Interviewer: The target is the phosphohistidine phosphatase SixA from Pseudomonadota: MDLILWRHADAVDSSPDHLRPLSAKGVDQATRVANWLKLSLPQQHYRLIVSPALRTQSTARALSEHFETNRLLAVGGSAEDIIKASQWPHSPLPVIIVGHQPTLGQVASLLIAGQKDSWSIKKGAIWWLTYRERRDSPQVVLRAVLNPDMV

The starting design is a 70-residue minibinder: MTEEQRYILESLRKAIQEEGAEEINAAFVTEVKGKEYAIVVFAKEGKRYHMKFLVKDGELILEKYREILN

Predicted structure:
Amino acid sequence: MDLILWRHADAVDSSPDHLRPLSAKGVDQATRVANWLKLSLPQQHYRLIVSPALRTQSTARALSEHFETNRLLAVGGSAEDIIKASQWPHSPLPVIIVGHQPTLGQVASLLIAGQKDSWSIKKGAIWWLTYRERRDSPQVVLRAVLNPDMV
Amino acid sequence: MTEEQRYILESLRKAIQEEGAEEINAAFVTEVKGKEYAIVVFAKEGKRYHMKFLVKDGELILEKYREILN
Repeated sequence: MDLILWRHADAVDSSPDHLRPLSAKGVDQATRVANWLKLSLPQQHYRLIVSPALRTQSTARALSEHFETNRLLAVGGSAEDIIKASQWPHSPLPVIIVGHQPTLGQVASLLIAGQKDSWSIKKGAIWWLTYRERRDSPQVVLRAVLNPDMV
Repeated sequence: MTEEQRYILESLRKAIQEEGAEEINAAFVTEVKGKEYAIVVFAKEGKRYHMKFLVKDGELILEKYREILN
């Protein structure tokens, strides 16, 4: 299974929080990462699950106009709820989660290291995890970390 | 790549080699609460291991080394 954690791109510092739009920088970041994802994934052969916040919605739209909104991915949500929503470790399709810190870093640490920690994920960045079994032993491989300034 | 970054990468490679790692599942640098850490997860003999190093003054200080259970 492939799980792609995508932190929303840079957003304007405004109120109310859930309506903060992407900055001009954030729009560029989301576009660059989305273009890379389009080259790396079969078109329309993934689940895209997005937090209800405008900045996460706008980040996801750089990749596709079609995605699932899940309230459990909102600010203040739990890493455990995100993992459950993704169907980890067994989903028939790659799953892309568009969400927030610190929760995405907690998902990454829990899955990769078996222990919850607040690992840093940069705005607009993706962390690509692969679950595999080798000789009946589960492994979680960090396949890629892509920051927007790399593309 | 800076000279410090190169030294850190070489130090990580040596540490992983000395532990007899068969596969590297993850290796990266991250920041947690204003501190820089080097994180390694590797497989050996059907088990997975987590190493955490504090990155301080261009050196690696081992803070955690454990088997990942489950």

How does it sit?

Designer: All structures and binding effects here are computed, not measured. The binder's first strand pairs with the target's backbone at L142, and its sheet covers target I112, A113 and W119. Mutations are always in the binder, and residues numbered above 70 are the target's. Each candidate is compared with the parent, the best design so far.

Interviewer: Take A26->I and R66->K. A26 rests on L142; R66 hydrogen-bonds to A113's backbone and leans on Q115. Does this candidate bind more tightly?

Designer: No, far less tightly, by prediction. No reliable pose emerges. Isoleucine may crowd L142, or lysine may miss the backbone bond.

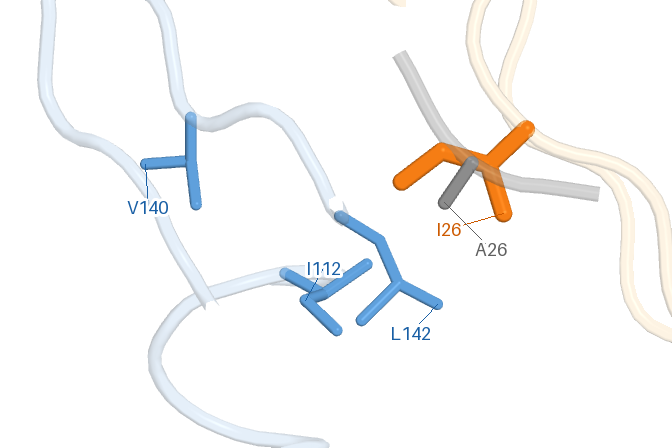
A26->I near target I112 and L142, with the old side chain gray, the new orange and target residues blue. Here and below, any dashes link polar atoms that lie close in one sampled model; the discussion ignores those that don't recur across predictions.

Interviewer: Would A26->N, again beside L142, and K64->S, replacing a hydrogen-bond partner of Q115, make the binder better?

Designer: Probably not; it looks much worse, with no dependable placement. Both replacements enlarge A26, suggesting limited room, though neither comes alone.

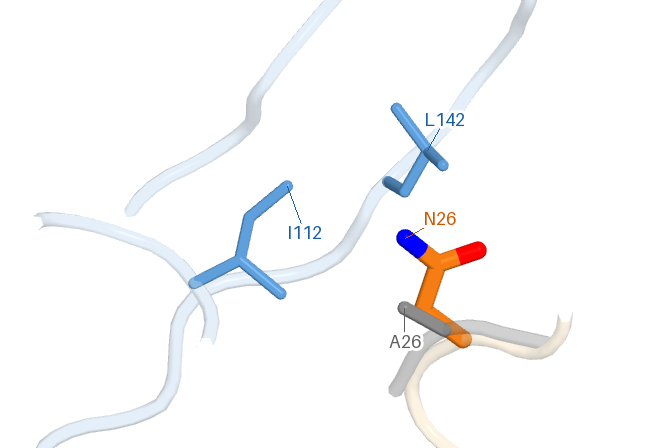
A26->N overlaid on the parent's pose, near target I112 and L142.

Interviewer: Characterise E23->R with N25->F. E23 salt-bridges R132 and R134; N25 touches Q139 and V141 and pairs with L142's backbone.

Designer: Severely impaired predicted binding, and an uncertain pose. An arginine facing two target arginines plausibly repels them.

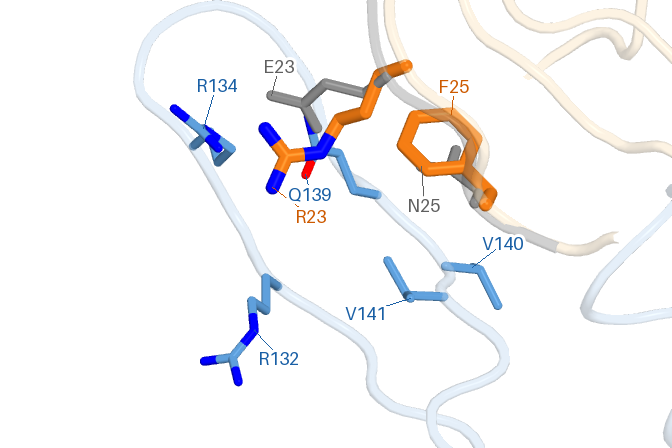
E23->R and N25->F near target R132, R134 and Q139.

Interviewer: Categorise E23->Q, at that same acid, with A43->Q, where alanine grazes Q139.

Designer: Affinity-reducing, as modelled. Both glutamines hydrogen-bond to Q139, but the salt bridges vanish and N25 loses its packing. Neutral bonds apparently cannot compensate.

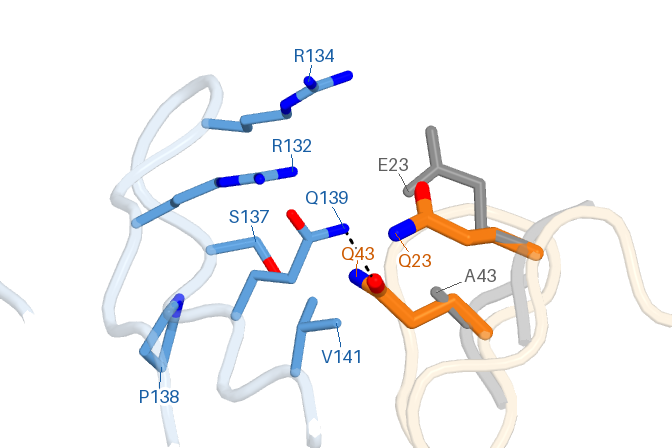
E23->Q and A43->Q near target R132, R134 and Q139.

Interviewer: N25 lies against Q139 and V141, and F28 against W119, W127 and L142. Do N25->L and F28->L tighten binding?

Designer: Yes, the prediction is tighter, and this becomes the parent. L25 keeps Q139 and the backbone pairing, though not V141. L28 retains all three partners, and V32 gains contact with D117. Leucine may fit these surfaces more comfortably, but the credit could belong to either mutation.

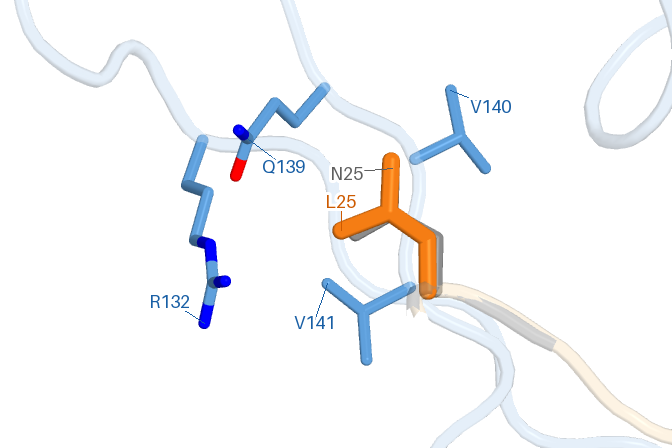
N25->L near target Q139 and V141.

Interviewer: Would L25->M and G46->A help? L25 rests on Q139, and G46's backbone hydrogen-bonds to S137.

Designer: Probably not; it looks far worse. M25 keeps leucine's contacts and R66 gains a bond to Q115, but A46 only brushes S137. The binder's loop may need a backbone shape that glycine adopts more easily.

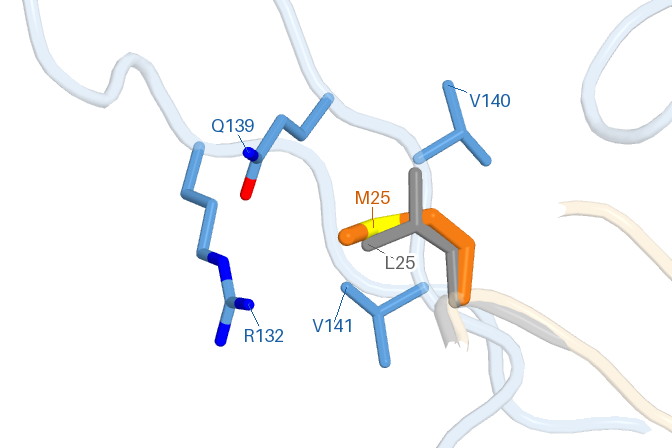
L25->M near target Q139 and V141.

Interviewer: Characterise L25->K, over Q139, with V32->I, where valine contacts D117 and W119.

Designer: Greatly impaired binding is predicted, without a trustworthy pose. Lysine brings positive charge near R132, which may be unwelcome.

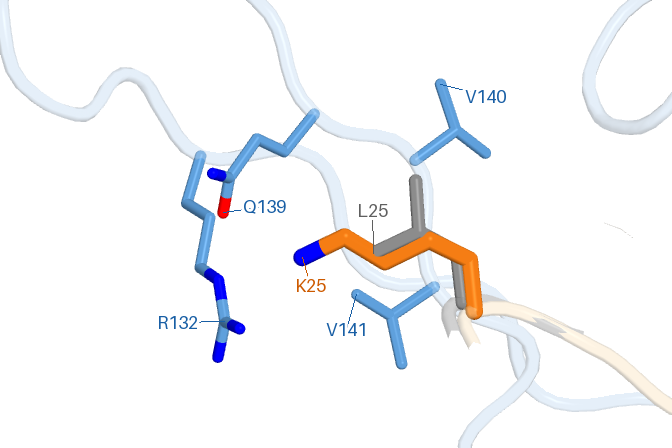
L25->K near target R132 and Q139.

Interviewer: Categorise R48->I with K64->W. R48 bonds to P138's backbone and lies along Q139; K64 bonds to Q115.

Designer: Strongly affinity-reducing in the prediction, with no settled arrangement. Isoleucine cannot supply arginine's hydrogen bond, which may matter.

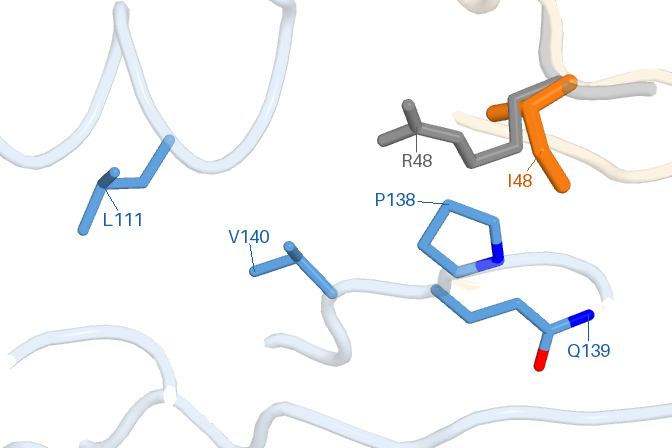
R48->I overlaid on the parent's pose, near target P138 and Q139.

Interviewer: E23 pairs with the two arginines, E31's backbone bonds to S120, and R66 bonds to A113. Do E23->Y, E31->D and R66->Q give tighter binding?

Designer: No, much weaker binding is expected, and the pose is unresolved. Losing the acid again is one suspect among three.

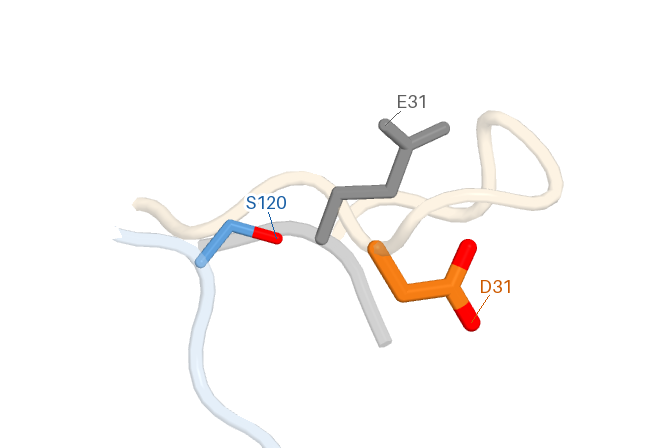
E31->D overlaid on the parent's pose, near target S120.

Interviewer: Would L25->Q and R48->N improve things? Both original residues touch Q139, and R48 also bonds to P138.

Designer: Probably not; it looks much worse, with no convincing complex. Asparagine may be too short to reach P138, and glutamine gives up leucine's nonpolar surface.

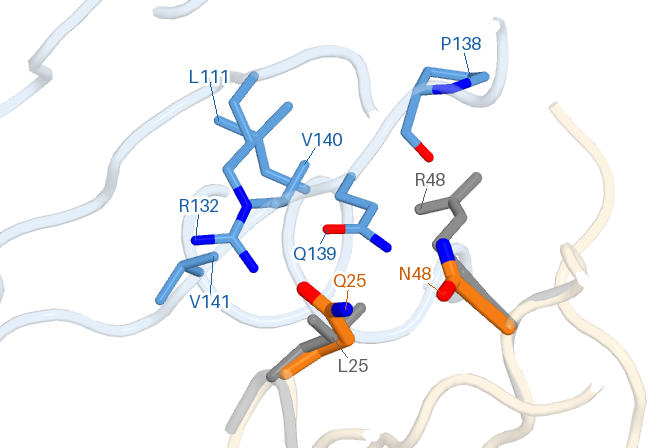
L25->Q and R48->N overlaid on the parent's pose, near target P138 and Q139.

Interviewer: Characterise L25->P with T30->G. L25 pairs with L142's backbone; T30 touches W119 and bonds to S120's backbone.

Designer: Heavily impaired binding, as computed, and no reliable pose. Proline lacks the amide hydrogen used in strand pairing and glycine lacks threonine's hydroxyl, so both could loosen this strand.

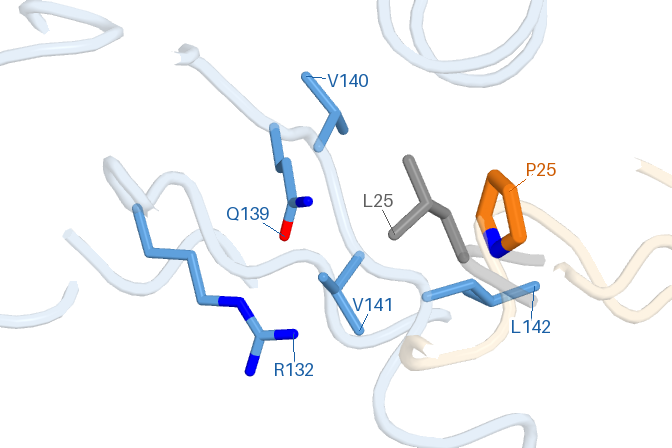
L25->P near target V141 and L142.

Interviewer: Categorise A27->R with E31->D. A27 just skims L142, and E31 meets S120 through its backbone.

Designer: Predicted to be sharply affinity-reducing, with the placement uncertain. The old contacts explain little, although aspartate generally suits strands less well than glutamate.

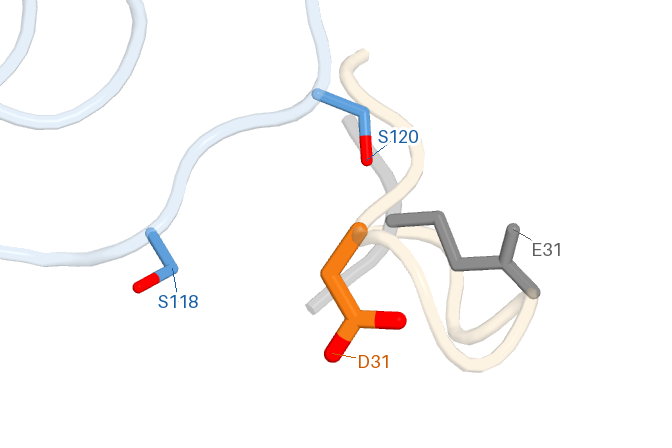
E31->D overlaid on the parent's pose, near target S118 and S120.

Interviewer: H50 rests on A113, K52 salt-bridges D117, and D57 has no lasting target contact. Do H50->V, K52->Y and D57->N tighten binding?

Designer: Yes, binding is modelled as tighter, and all three carry forward. Y52 hydrogen-bonds to D117 and W119 and packs against W119, while V50 hardly reaches A113 and N57 stays clear. E31 gains a backbone-to-backbone bond with S120; V32 loses D117, and K64 loses Q115. Tyrosine's ring and hydroxyl plausibly suit this mixed patch, though its effect is not isolated.

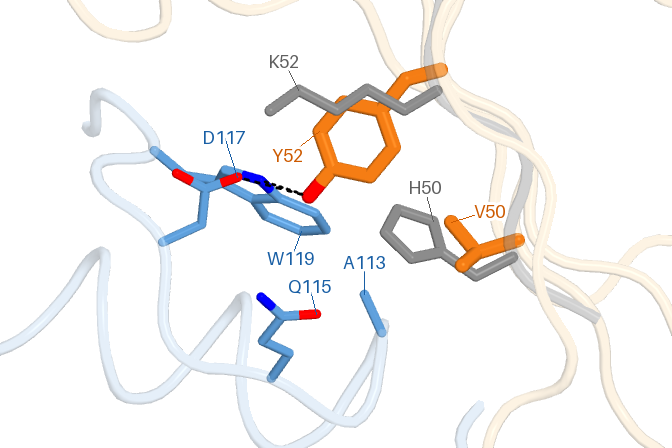
K52->Y and H50->V near target A113, D117 and W119.

Interviewer: Would I39->M, at a contact with W119, and R48->I, at the bond to P138, make a better binder?

Designer: Probably not; it looks far worse, and no pose is dependable. The missing arginine is again a suspect, though flexible methionine might also support W119 poorly.

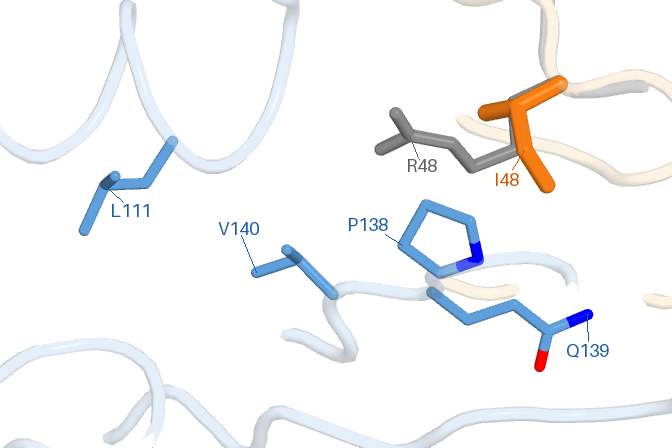
R48->I overlaid on the parent's pose, near target P138 and Q139.

Interviewer: Characterise T30->S with R48->H. T30 engages W119 and S120; R48 engages P138 and Q139.

Designer: Impaired predicted binding. S30 keeps the S120 bond but loses W119, presumably for want of a methyl group. H48 touches Q139 without bonding to P138, and E31 loses its new backbone pairing. Both replacements seem to do only half the job.

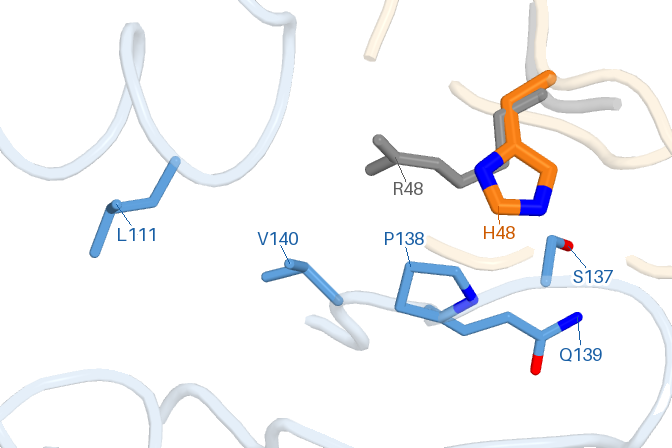
R48->H near target P138 and Q139.

Interviewer: Categorise L9->Q with L12->K. Both leucines are in the binder's helix, without steady target contacts.

Designer: Affinity-enhancing, by prediction, giving a new parent. Neither new residue contacts the target steadily, so the interface offers no explanation. Polar side chains might suit the helix better.

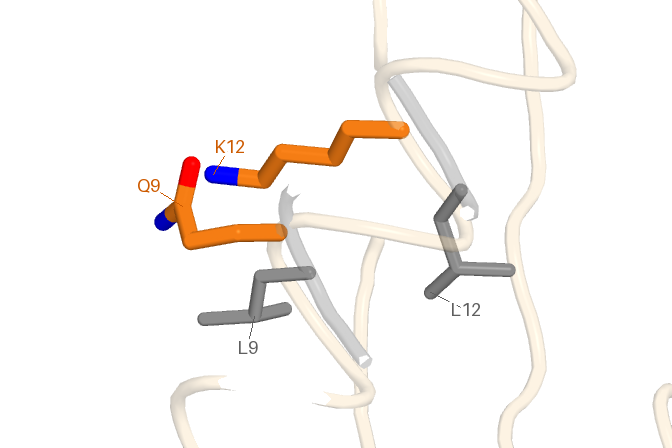
L9->Q and L12->K, with no target residue close enough to draw.

Interviewer: L25 touches Q139; L28 touches W119, W127 and L142; Y52 bonds to D117 and W119. Do L25->I, L28->V and Y52->W bind more tightly?

Designer: No, far less tightly in the model. I25 keeps its backbone pairing but now touches P138, V28 retains only W127, and W52 packs without hydrogen bonds. R48 trades its P138 bond for packing. A43 gains P138 and R66 bonds to Q115, but these apparently cannot offset the losses.

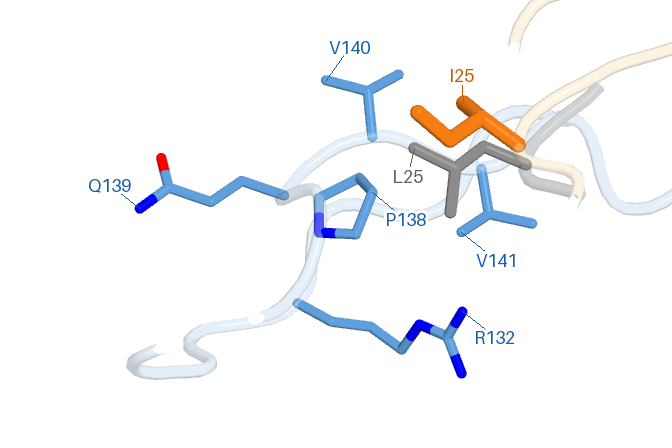
L25->I near target P138 and Q139.

Interviewer: Would V32->Y and Y52->I help? V32 lies against S118 and W119, and Y52 engages D117 and W119.

Designer: Probably not; it looks much worse. The binder shifts, and neither new residue holds a target contact. E23 loses R134, and R66 stops packing on Q115. Extra bulk at 32 or the missing tyrosine could unsettle the grip around W119.

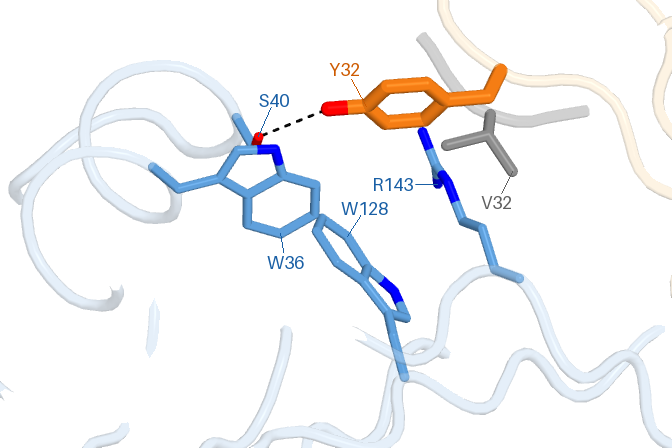
V32->Y near target W36, S40, W128 and R143, with the parent overlaid on the new pose.

Interviewer: Which design comes out best?

Designer: The one carrying L9->Q, L12->K, N25->L, F28->L, H50->V, K52->Y and D57->N. It is predicted to bind far better than the start, with a confidently modelled interface.

Its sequence is: MTEEQRYIQESKRKAIQEEGAEEILAALVTEVKGKEYAIVVFAKEGKRYVMYFLVKNGELILEKYREILN

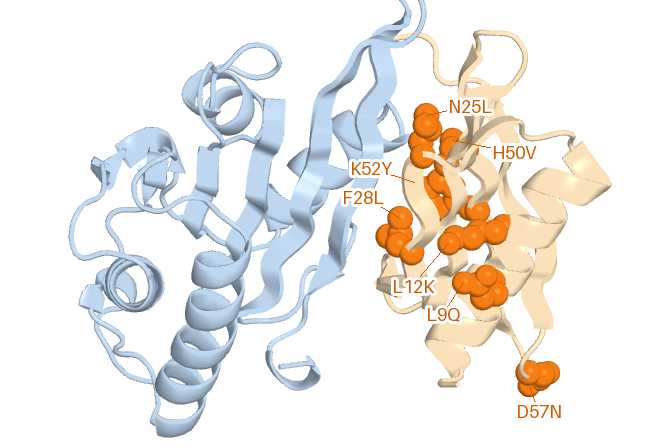
The final complex, with the target pale blue, the binder pale orange and mutated side chains as orange spheres.

Interviewer: What does this target want from a binder?

Designer: The predictions favor an intact first strand, pairing with L142 through position 25 and with S120 through 31. They favor an acid at 23 for R132 and R134, leucine at 25 and 28, and small alanine at 26. Around W119, they favor T30, V32, I39 and a tyrosine at 52 that both packs and hydrogen-bonds, while V41 and I68 cover I112 and A113. Arginines at 48 and 66 reach the target's backbone, and glycine seems to suit 46.

They disfavor removing that acid or those arginines, putting proline or glycine in the pairing strand, and enlarging 26 or 32. Because every candidate combines mutations, each single-position preference remains an inference.